Q: A glycine, the first of three in a row, marks the loop at the center of this site on a colicin E3-like ribonuclease domain-containing protein from Pseudomonadota. The binder is an antibody Fv.

The target sequence is: MRMAYCPAPRTLRGFPKATKVVPKTPIQGGGLRKRWKDVDGTIYEWDYAHGRVEKYDSQGHHQGEFDP

The starting design is: VH: EVQLVQSGAEVKKPGASVKVSCKASGYTFTDYWMHWVRQAPGQGLEWIGGIDPDDGATSYRRKFQGRVTMTADTSTSTVYMELSSLRSEDTAVYYCARSTEGFTGYWGQGTLVTVSS VL: DVQVTQSPSSLSASVGDRVTITCRSSQSLLDNKGINFLSWYLHKPGKAPQLLIYEASNRASGVPDRFSGSGSGTDFTLTISSLQPEDFATYYCMQSNNTPITFGQGTKVEIK

Structure prediction before any mutation:
């Protein structure tokens, strides 16, 4: 069941070394996606519509969706 | 139940600033973006911007960048919108609205800001 | 910026009439996961806007089933199957697929 709006977690338990960074990507529904950066340059952004994390490598290439 | 209660009406002169508050209750304040939307007399609805109370991140409509500042106080569950360098065309009812499905389904009661010389 | 344009700008109707309002977007509001980010609001003077429809076709909680939304991509419709006295108001569509969030110009529904 898809919730129409899934609040972001405060931390990414599955990626404990990732730290919050300045958000850049607009949310559908307004605002900016909460964003984290890992020690290797990997970027994670929260998907409010689906309650999942979008993963991007250090070059900005989308790697898929993951649980937080 | 979700409630958003805004501060009272303001009368300002051109060039001044106004700071409108929006106190939230009935939900986890830091889980949702808070948005501000205004309606000038005889006009439609206009999005101003929003703030994430969790970390203070903001997103502003470009026409207001440089004049608007949004802040959040998690200890009082209150969001503030300050608009500076006021002009007569800033006369409007200002609403806070919490993110939900679609965009916003919970709105404050509105705050009339009148800018007159 | 994404523009949304409503039609008509105003209309006169009687209680019991079927009312149809259209909204056209300058860009598709359908995202890559099949969701249309188009909402409909009712607004009466002196009151906060009220969300009626989200994601093009979902009724918000507490909204009577005489309100329905349809459409996808760039063309959307709000239908009121049998207009009630409390439905005389201004209606707005709103897109939230792209920043800035933008509203239509409004459609004023007046009693005939």
């Amino acid at each position: 069941m898809r919730m129409a709006y899934c609040p972001a977690p405060r931390t990414l338990r599955g990626f404990p070394k990732a730290t919050k960074v300045v958000p850049k990507t607009p949310i559908q529904g307004g605002g900016l996606r909460k964003r984290w950066k890992d020690v290797d340059g990997t970027i994670y952004e929260w998907d409010y519509a689906h309650g999942r994390v979008e993963k991007y490598d250090s070059q900005g290439h989308h790697q898929g969706e993951f649980d937080p | 139940e979700v409630q958003l209660v805004q501060s009272g009406a303001e009368v300002k002169k051109p060039g001044a600033s106004v700071k409108v508050s929006c106190k939230a209750s009935g939900y986890t304040f830091t889980d949702y973006w808070m948005h501000w939307v205004r309606q000038a007399p005889g006009q439609g609805l206009e999005w101003i911007g929003g703030i994430d109370p969790d970390d203070g991140a903001t997103s502003y409509r470009r026409k207001f960048q440089g004049r608007v500042t949004m802040t959040a106080d998690t200890s009082t569950s209150t969001v503030y919108m300050e608009l500076s360098s006021l002009r007569s065309e800033d006369t409007a009812v200002y609403y806070c609205a919490r993110s939900t499905e679609g965009f916003t389904g919970y709105w404050g009661q509105g705050t009339l800001v009148t800018v007159s010389s | 910026d994404v523009q949304v344009t409503q039609s008509p700008s105003s209309l006169s109707a009687s209680v019991g009439d079927r009312v149809t309002i259209t909204c056209r977007s300058s860009q598709s509001l359908l995202d890559n996961k099949g969701i249309n980010f188009l909402s409909w609001y009712l607004h009466k003077p002196g009151k906060a806007p009220q969300l009626l429809i989200y994601e093009a076709s979902n009724r918000a909680s507490g909204v009577p089933d005489r309100f329905s939304g349809s459409g996808s991509g760039t063309d959307f419709t709000l239908t009121i199957s049998s207009l009630q006295p409390e439905d005389f108001a201004t209606y707005y569509c709103m897109q939230s697929n792209n920043t800035p969030i933008t509203f239509g110009q409004g459609t004023k529904v007046e009693i005939k």

How do the two meet?

A: Every structure and binding effect described here comes from computational prediction, not from laboratory measurement. H: and L: mark the antibody's heavy and light chains, target residues have no prefix, and numbering is sequential along each chain.

That glycine, Gly29, forms a backbone-to-backbone hydrogen bond with L:Ser96. H:Trp33 rests against Ile27, Gly31 and Leu32 in the same loop, while aspartates in CDR-H2 pair with Arg10, Lys20 and Lys34.

Q: Which way does isoleucine in place of H:Ser59 shift affinity?

A: Neither way; predicted affinity is about the same, and the start remains the current lead. This CDR-H2 serine touches Leu32, and isoleucine also reaches Gly31. Meanwhile H:Asp55 loses its salt bridge to Lys34, which may offset the extra packing.

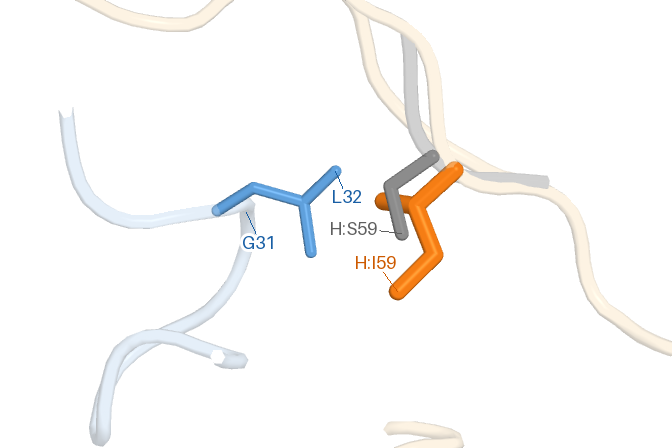
Isoleucine in place of H:Ser59 beside Gly31 and Leu32, with the old side chain gray, the new one orange and target residues blue. Only one of the repeated predictions is pictured each time, with dashes for its possible hydrogen bonds; the text goes by what most predictions agree on, which may be fewer bonds.

Q: What is the expected effect of phenylalanine in place of H:Trp33?

A: It is expected to diminish binding, so tryptophan stays. Its broad ring in CDR-H1 covers Ile27, Gly31 and Leu32. The phenylalanine design has no reliably predicted arrangement, leaving its contacts uncertain.

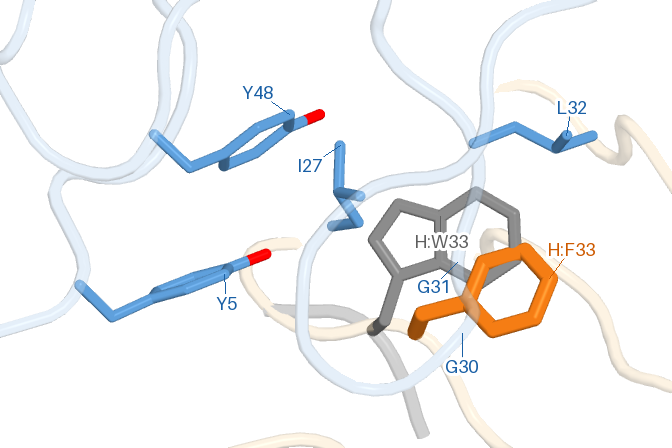
Phenylalanine in place of H:Trp33, with target residues including Ile27, Gly31 and Leu32.

Q: Is alanine in place of L:Ile101 favorable or unfavorable?

A: Favorable in the prediction, and this design becomes the current lead. The CDR-L3 isoleucine lies against Gly30, whereas alanine meets Gly29 and hydrogen-bonds to it, backbone to backbone. L:Thr99 gains a bond to the Ile27 backbone and H:Trp47 reaches Gly30, although H:His35 lets go of Gly30 and H:Ser59 of Leu32. A smaller side chain probably lets the glycine loop settle closer.

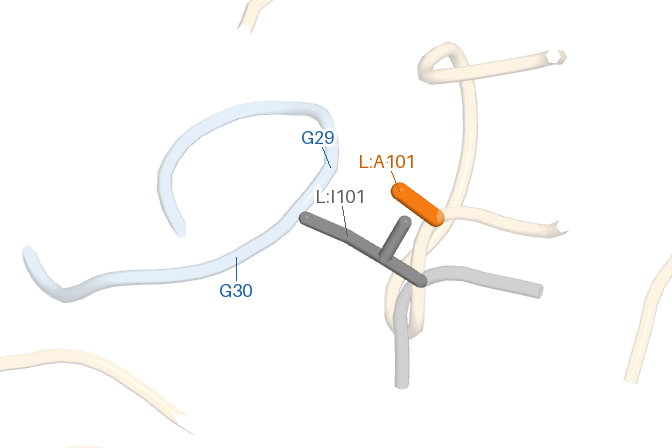
Alanine in place of L:Ile101, with Gly29 and Gly30.

Q: Glycine in place of L:Asp31: good idea or bad idea for binding?

A: Neither, really. Modeled binding holds steady, and the mutation is not kept. With or without its acidic side chain, this CDR-L1 position only grazes Gln28.

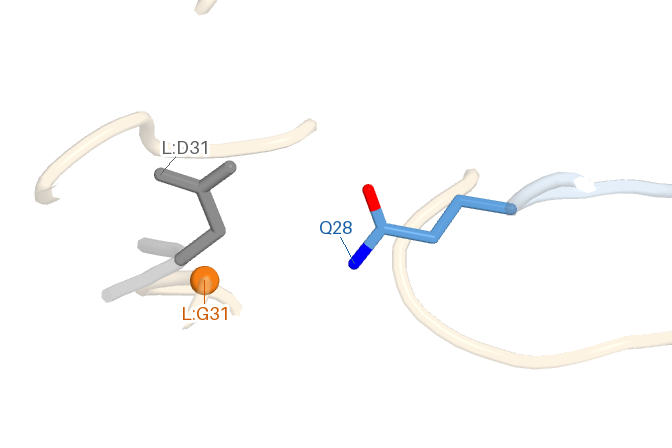
Glycine in place of L:Asp31, near Gln28.

Q: Predict the direction in which tyrosine in place of H:Thr104 moves affinity.

A: Upward; affinity is predicted to rise, making this the current lead. The CDR-H3 threonine has no lasting contact with the target, but tyrosine hydrogen-bonds to the Gly29 backbone. Glycine leaves its backbone exposed, which plausibly suits a long side chain tipped with a hydroxyl. New hydrogen bonds also link H:Asp31 to Tyr5 and H:Ser59 to Gly30, while some packing goes, including that of H:Trp33 against Ile27.

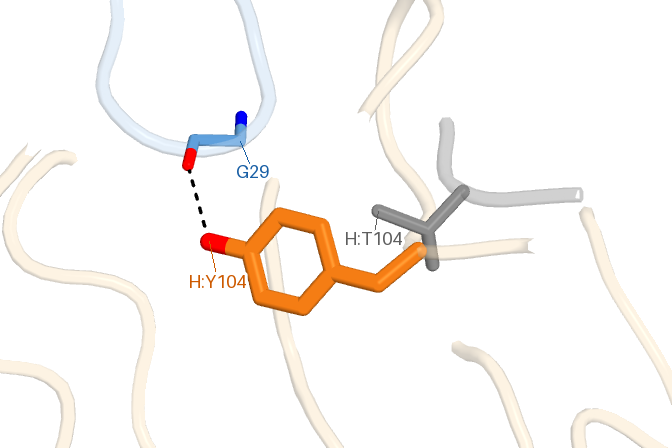
Tyrosine in place of H:Thr104, with Gly29.

Q: Briefly, what should threonine in place of L:Asp31 do to binding?

A: It is expected to enhance binding, and it joins the current lead. Threonine brushes Gln28 as lightly as aspartate does, so its own contacts do not explain the gain. H:Tyr104 now also packs against Gly29, suggesting an indirect effect. Losing the charge seems insufficient, since glycine here makes no clear difference in the earlier lead.

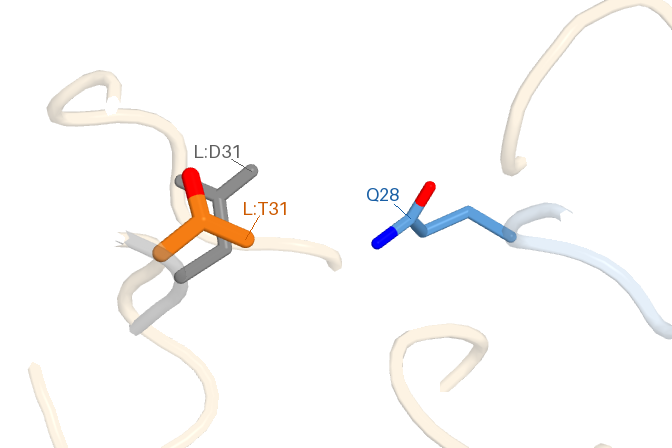
Threonine in place of L:Asp31, near Gln28.

Q: State whether isoleucine in place of H:Trp33 is favorable or unfavorable.

A: Strongly unfavorable, as modeled, and the current lead stands. Tryptophan lies on Gly31 and Leu32, while the isoleucine design cannot be placed on the target with confidence. A short, branched side chain may be a poor substitute for that wide, flat surface.

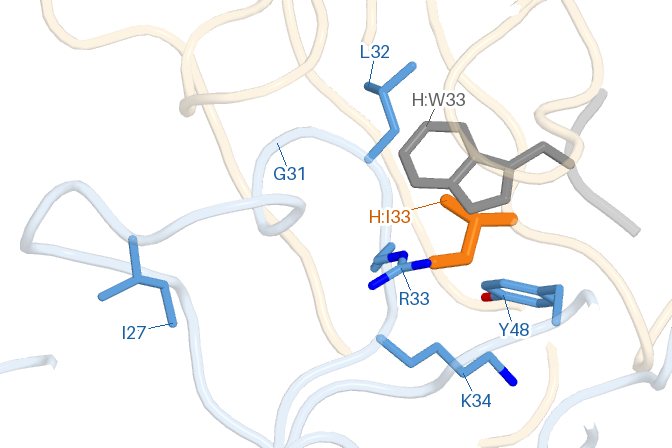
Isoleucine in place of H:Trp33, with target residues including Gly31, Leu32 and Tyr48.

Q: Is methionine in place of H:Tyr32 a good or bad idea?

A: A bad idea by the prediction; binding drops, so tyrosine stays. Both side chains touch Tyr5 from CDR-H1, so the contacts alone do not account for it. One aromatic ring may simply fit against another better than a flexible chain does.

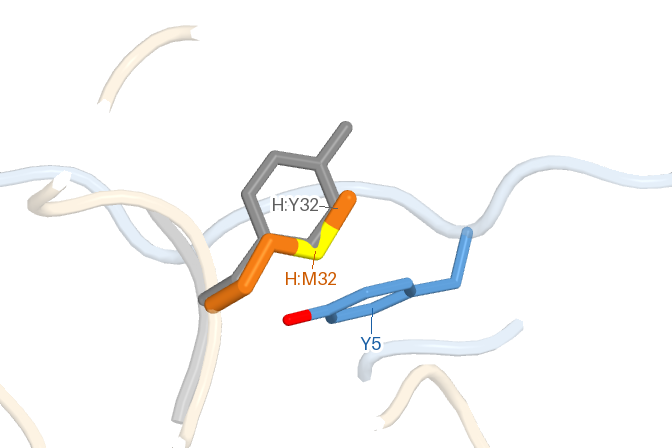
Methionine in place of H:Tyr32, with Tyr5.

Q: Where does affinity go with aspartate in place of L:Ser96?

A: Sharply downward in the prediction, and the mutation is dropped. This CDR-L3 serine holds Gly29 through a backbone hydrogen bond, and with aspartate no dependable binding geometry emerges. A charge so close to the loop's backbone may be hard to accommodate.

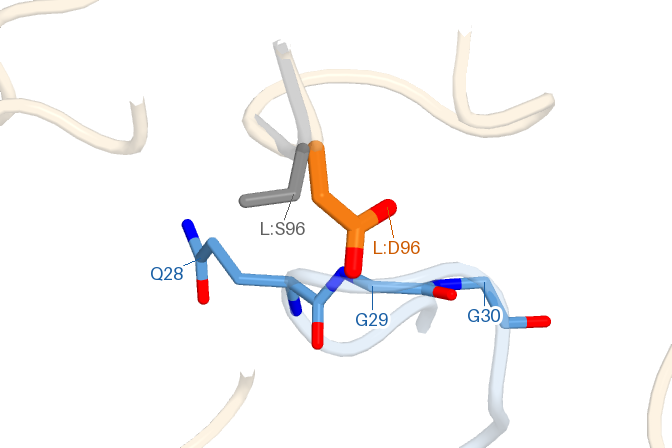
Aspartate in place of L:Ser96, laid onto the earlier design's pose, with Gln28, Gly29 and Gly30.

Q: What effect is expected from arginine in place of L:Ser96?

A: It is expected to diminish binding greatly, so serine stays. The modeled complex is again too uncertain to say what becomes of the Gly29 bond. Since both charges fare badly, the position probably needs something small and neutral.

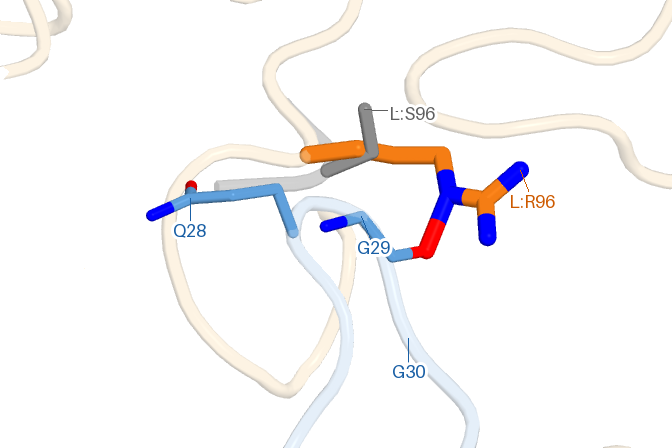
Arginine in place of L:Ser96, with Gln28, Gly29 and Gly30.

Q: On the current lead, is phenylalanine in place of H:Trp33 favorable or unfavorable?

A: It is predicted to be very unfavorable and is not kept. Phenylalanine retains tryptophan's contacts with Gly31 and Leu32 and even adds Ile27 and Tyr48. However, H:Ser59 loses its hydrogen bond to the Gly30 backbone, and L:Thr99 no longer touches that glycine. The smaller ring may change how the loop sits, so touching more residues need not mean a better fit.

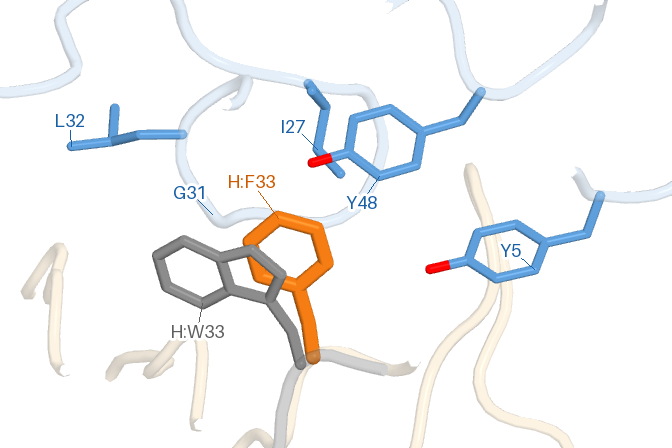
Phenylalanine in place of H:Trp33, with Tyr5, Ile27, Gly31, Leu32 and Tyr48.

Q: Tyrosine in place of H:Glu101: good move or bad?

A: Neither; computed binding stays about level, and the current lead is unchanged. This CDR-H3 glutamate forms a salt bridge with Arg33. Tyrosine exchanges it for a hydrogen bond to Gln28 and packing against Gln28 and Ala49, apparently an even trade.

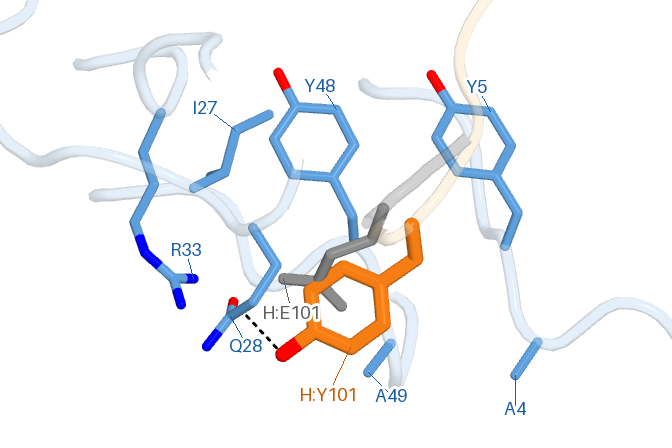
Tyrosine in place of H:Glu101, with target residues including Gln28, Arg33 and Ala49.

Q: Predict how serine in place of H:Trp33 shifts affinity.

A: Downward; predicted affinity falls steeply, and tryptophan is retained. The serine design yields no trustworthy placement. Such a small polar group presumably cannot replace the ring's packing against Gly31 and Leu32.

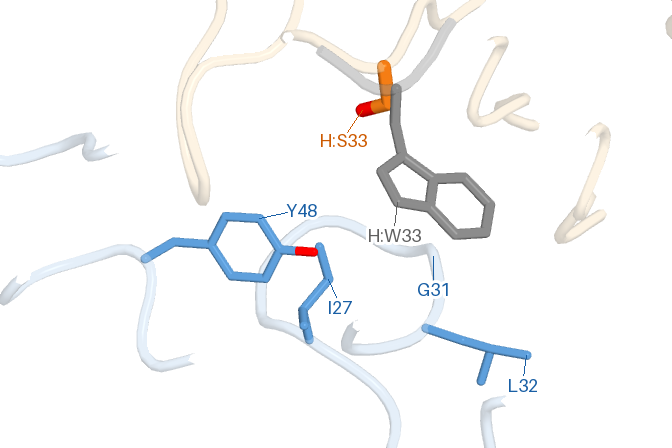
Serine in place of H:Trp33, with Ile27, Gly31, Leu32 and Tyr48.

Q: In short, what is expected of glutamine in place of H:Trp33?

A: Much weaker binding is expected, so the current lead stands. How this design would meet Gly31 and Leu32 is unresolved. With aromatic, aliphatic and polar replacements all falling short, the size and shape of tryptophan's indole ring seem to matter more than hydrophobicity alone.

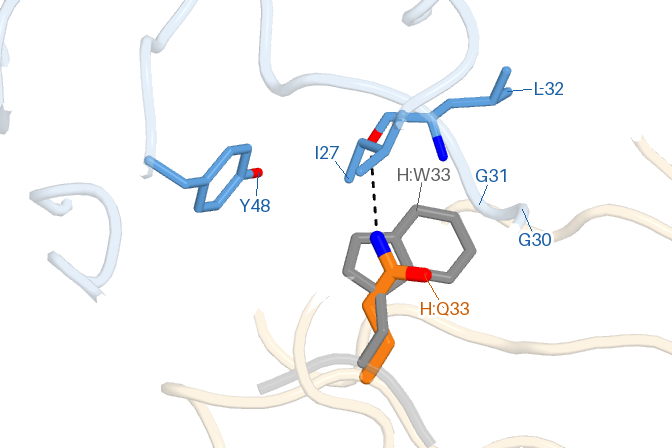
Glutamine in place of H:Trp33, with Ile27, Gly30, Gly31, Leu32 and Tyr48.

Q: Does asparagine in place of H:Thr58 count as favorable or unfavorable?

A: Neither; it looks neutral in the prediction and is not carried forward. Either residue only skims Leu32 from CDR-H2, so there is probably little to gain or lose.

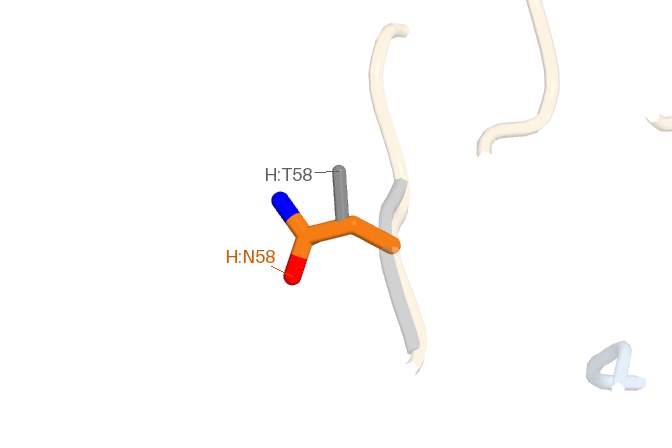
Asparagine in place of H:Thr58, with no target residue close enough to be drawn.

Q: And isoleucine in place of H:Glu101, good idea or bad?

A: Good idea; predicted affinity rises, and this becomes the current lead. The Arg33 salt bridge gives way to packing against Met3, Tyr5, Tyr48 and Ala49. That largely nonpolar patch seems to suit a compact hydrophobic residue better than glutamate or the bulkier tyrosine. Elsewhere, H:Asp55 gains a salt bridge to Lys20, while L:Asn97 loses its hydrogen bond to Gln28.

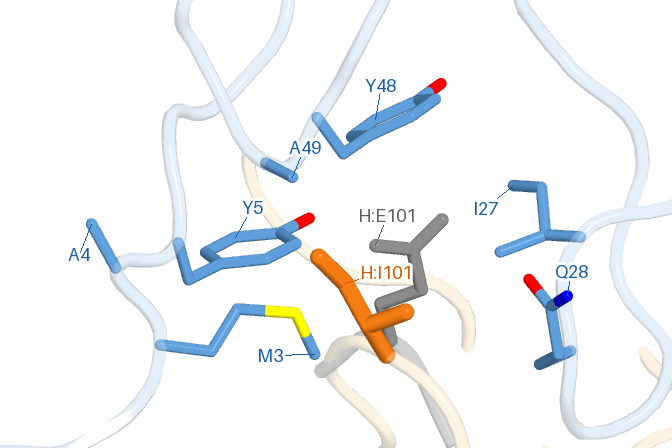
Isoleucine in place of H:Glu101, with target residues including Met3, Tyr5, Tyr48 and Ala49.

Q: In which direction does isoleucine in place of H:Thr100 take affinity?

A: Downward; affinity is predicted to drop, so threonine stays. Both residues touch Tyr5 from CDR-H3, and isoleucine adds Met3. That methionine gains contact with H:Phe103 and L:Tyr54 but parts from H:Ile101 and L:Ile35. The added bulk may draw it away from a better arrangement.

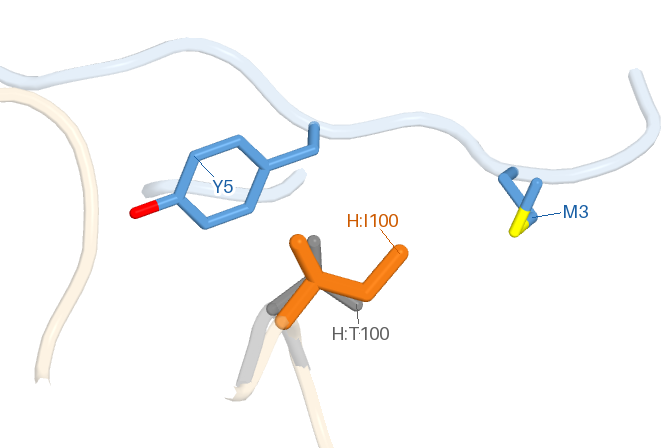
Isoleucine in place of H:Thr100, with Met3 and Tyr5.

Q: Which design comes out best overall?

A: The one combining alanine in place of L:Ile101, tyrosine in place of H:Thr104, threonine in place of L:Asp31 and isoleucine in place of H:Glu101. It is predicted to bind far better than the start, and its interface is modeled with confidence.

Its sequence is: VH: EVQLVQSGAEVKKPGASVKVSCKASGYTFTDYWMHWVRQAPGQGLEWIGGIDPDDGATSYRRKFQGRVTMTADTSTSTVYMELSSLRSEDTAVYYCARSTIGFYGYWGQGTLVTVSS VL: DVQVTQSPSSLSASVGDRVTITCRSSQSLLTNKGINFLSWYLHKPGKAPQLLIYEASNRASGVPDRFSGSGSGTDFTLTISSLQPEDFATYYCMQSNNTPATFGQGTKVEIK

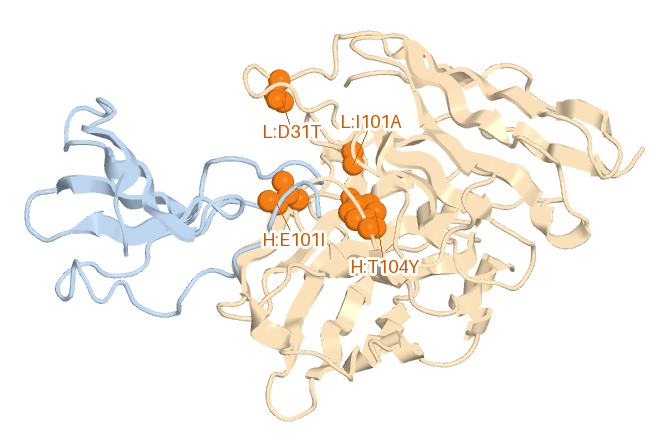
The whole final complex, with the target pale blue, the binder pale orange and the side chains that differ from the start as orange spheres.

Q: What does this target want from a binder?

A: The predictions favor a close fit around the glycine loop. That means tryptophan at H:33 against Gly31 and Leu32, a small neutral serine at L:96, and tyrosine at H:104 reaching the Gly29 backbone. They also favor alanine at L:101 and threonine at L:31, perhaps indirectly, since neither is a steady contact in the final complex.

Beside the loop, they favor a compact hydrophobic side chain at H:101, with H:Tyr32 and H:Thr100 kept against Tyr5. The acidic H:Asp52, H:Asp54 and H:Asp55 complement the basic patch of Arg10, Lys20 and Lys34, although no mutation here tests them.

The predictions disfavor replacing H:Trp33, putting either charge at L:96, trading the ring at H:32 for methionine, or enlarging H:100 to isoleucine.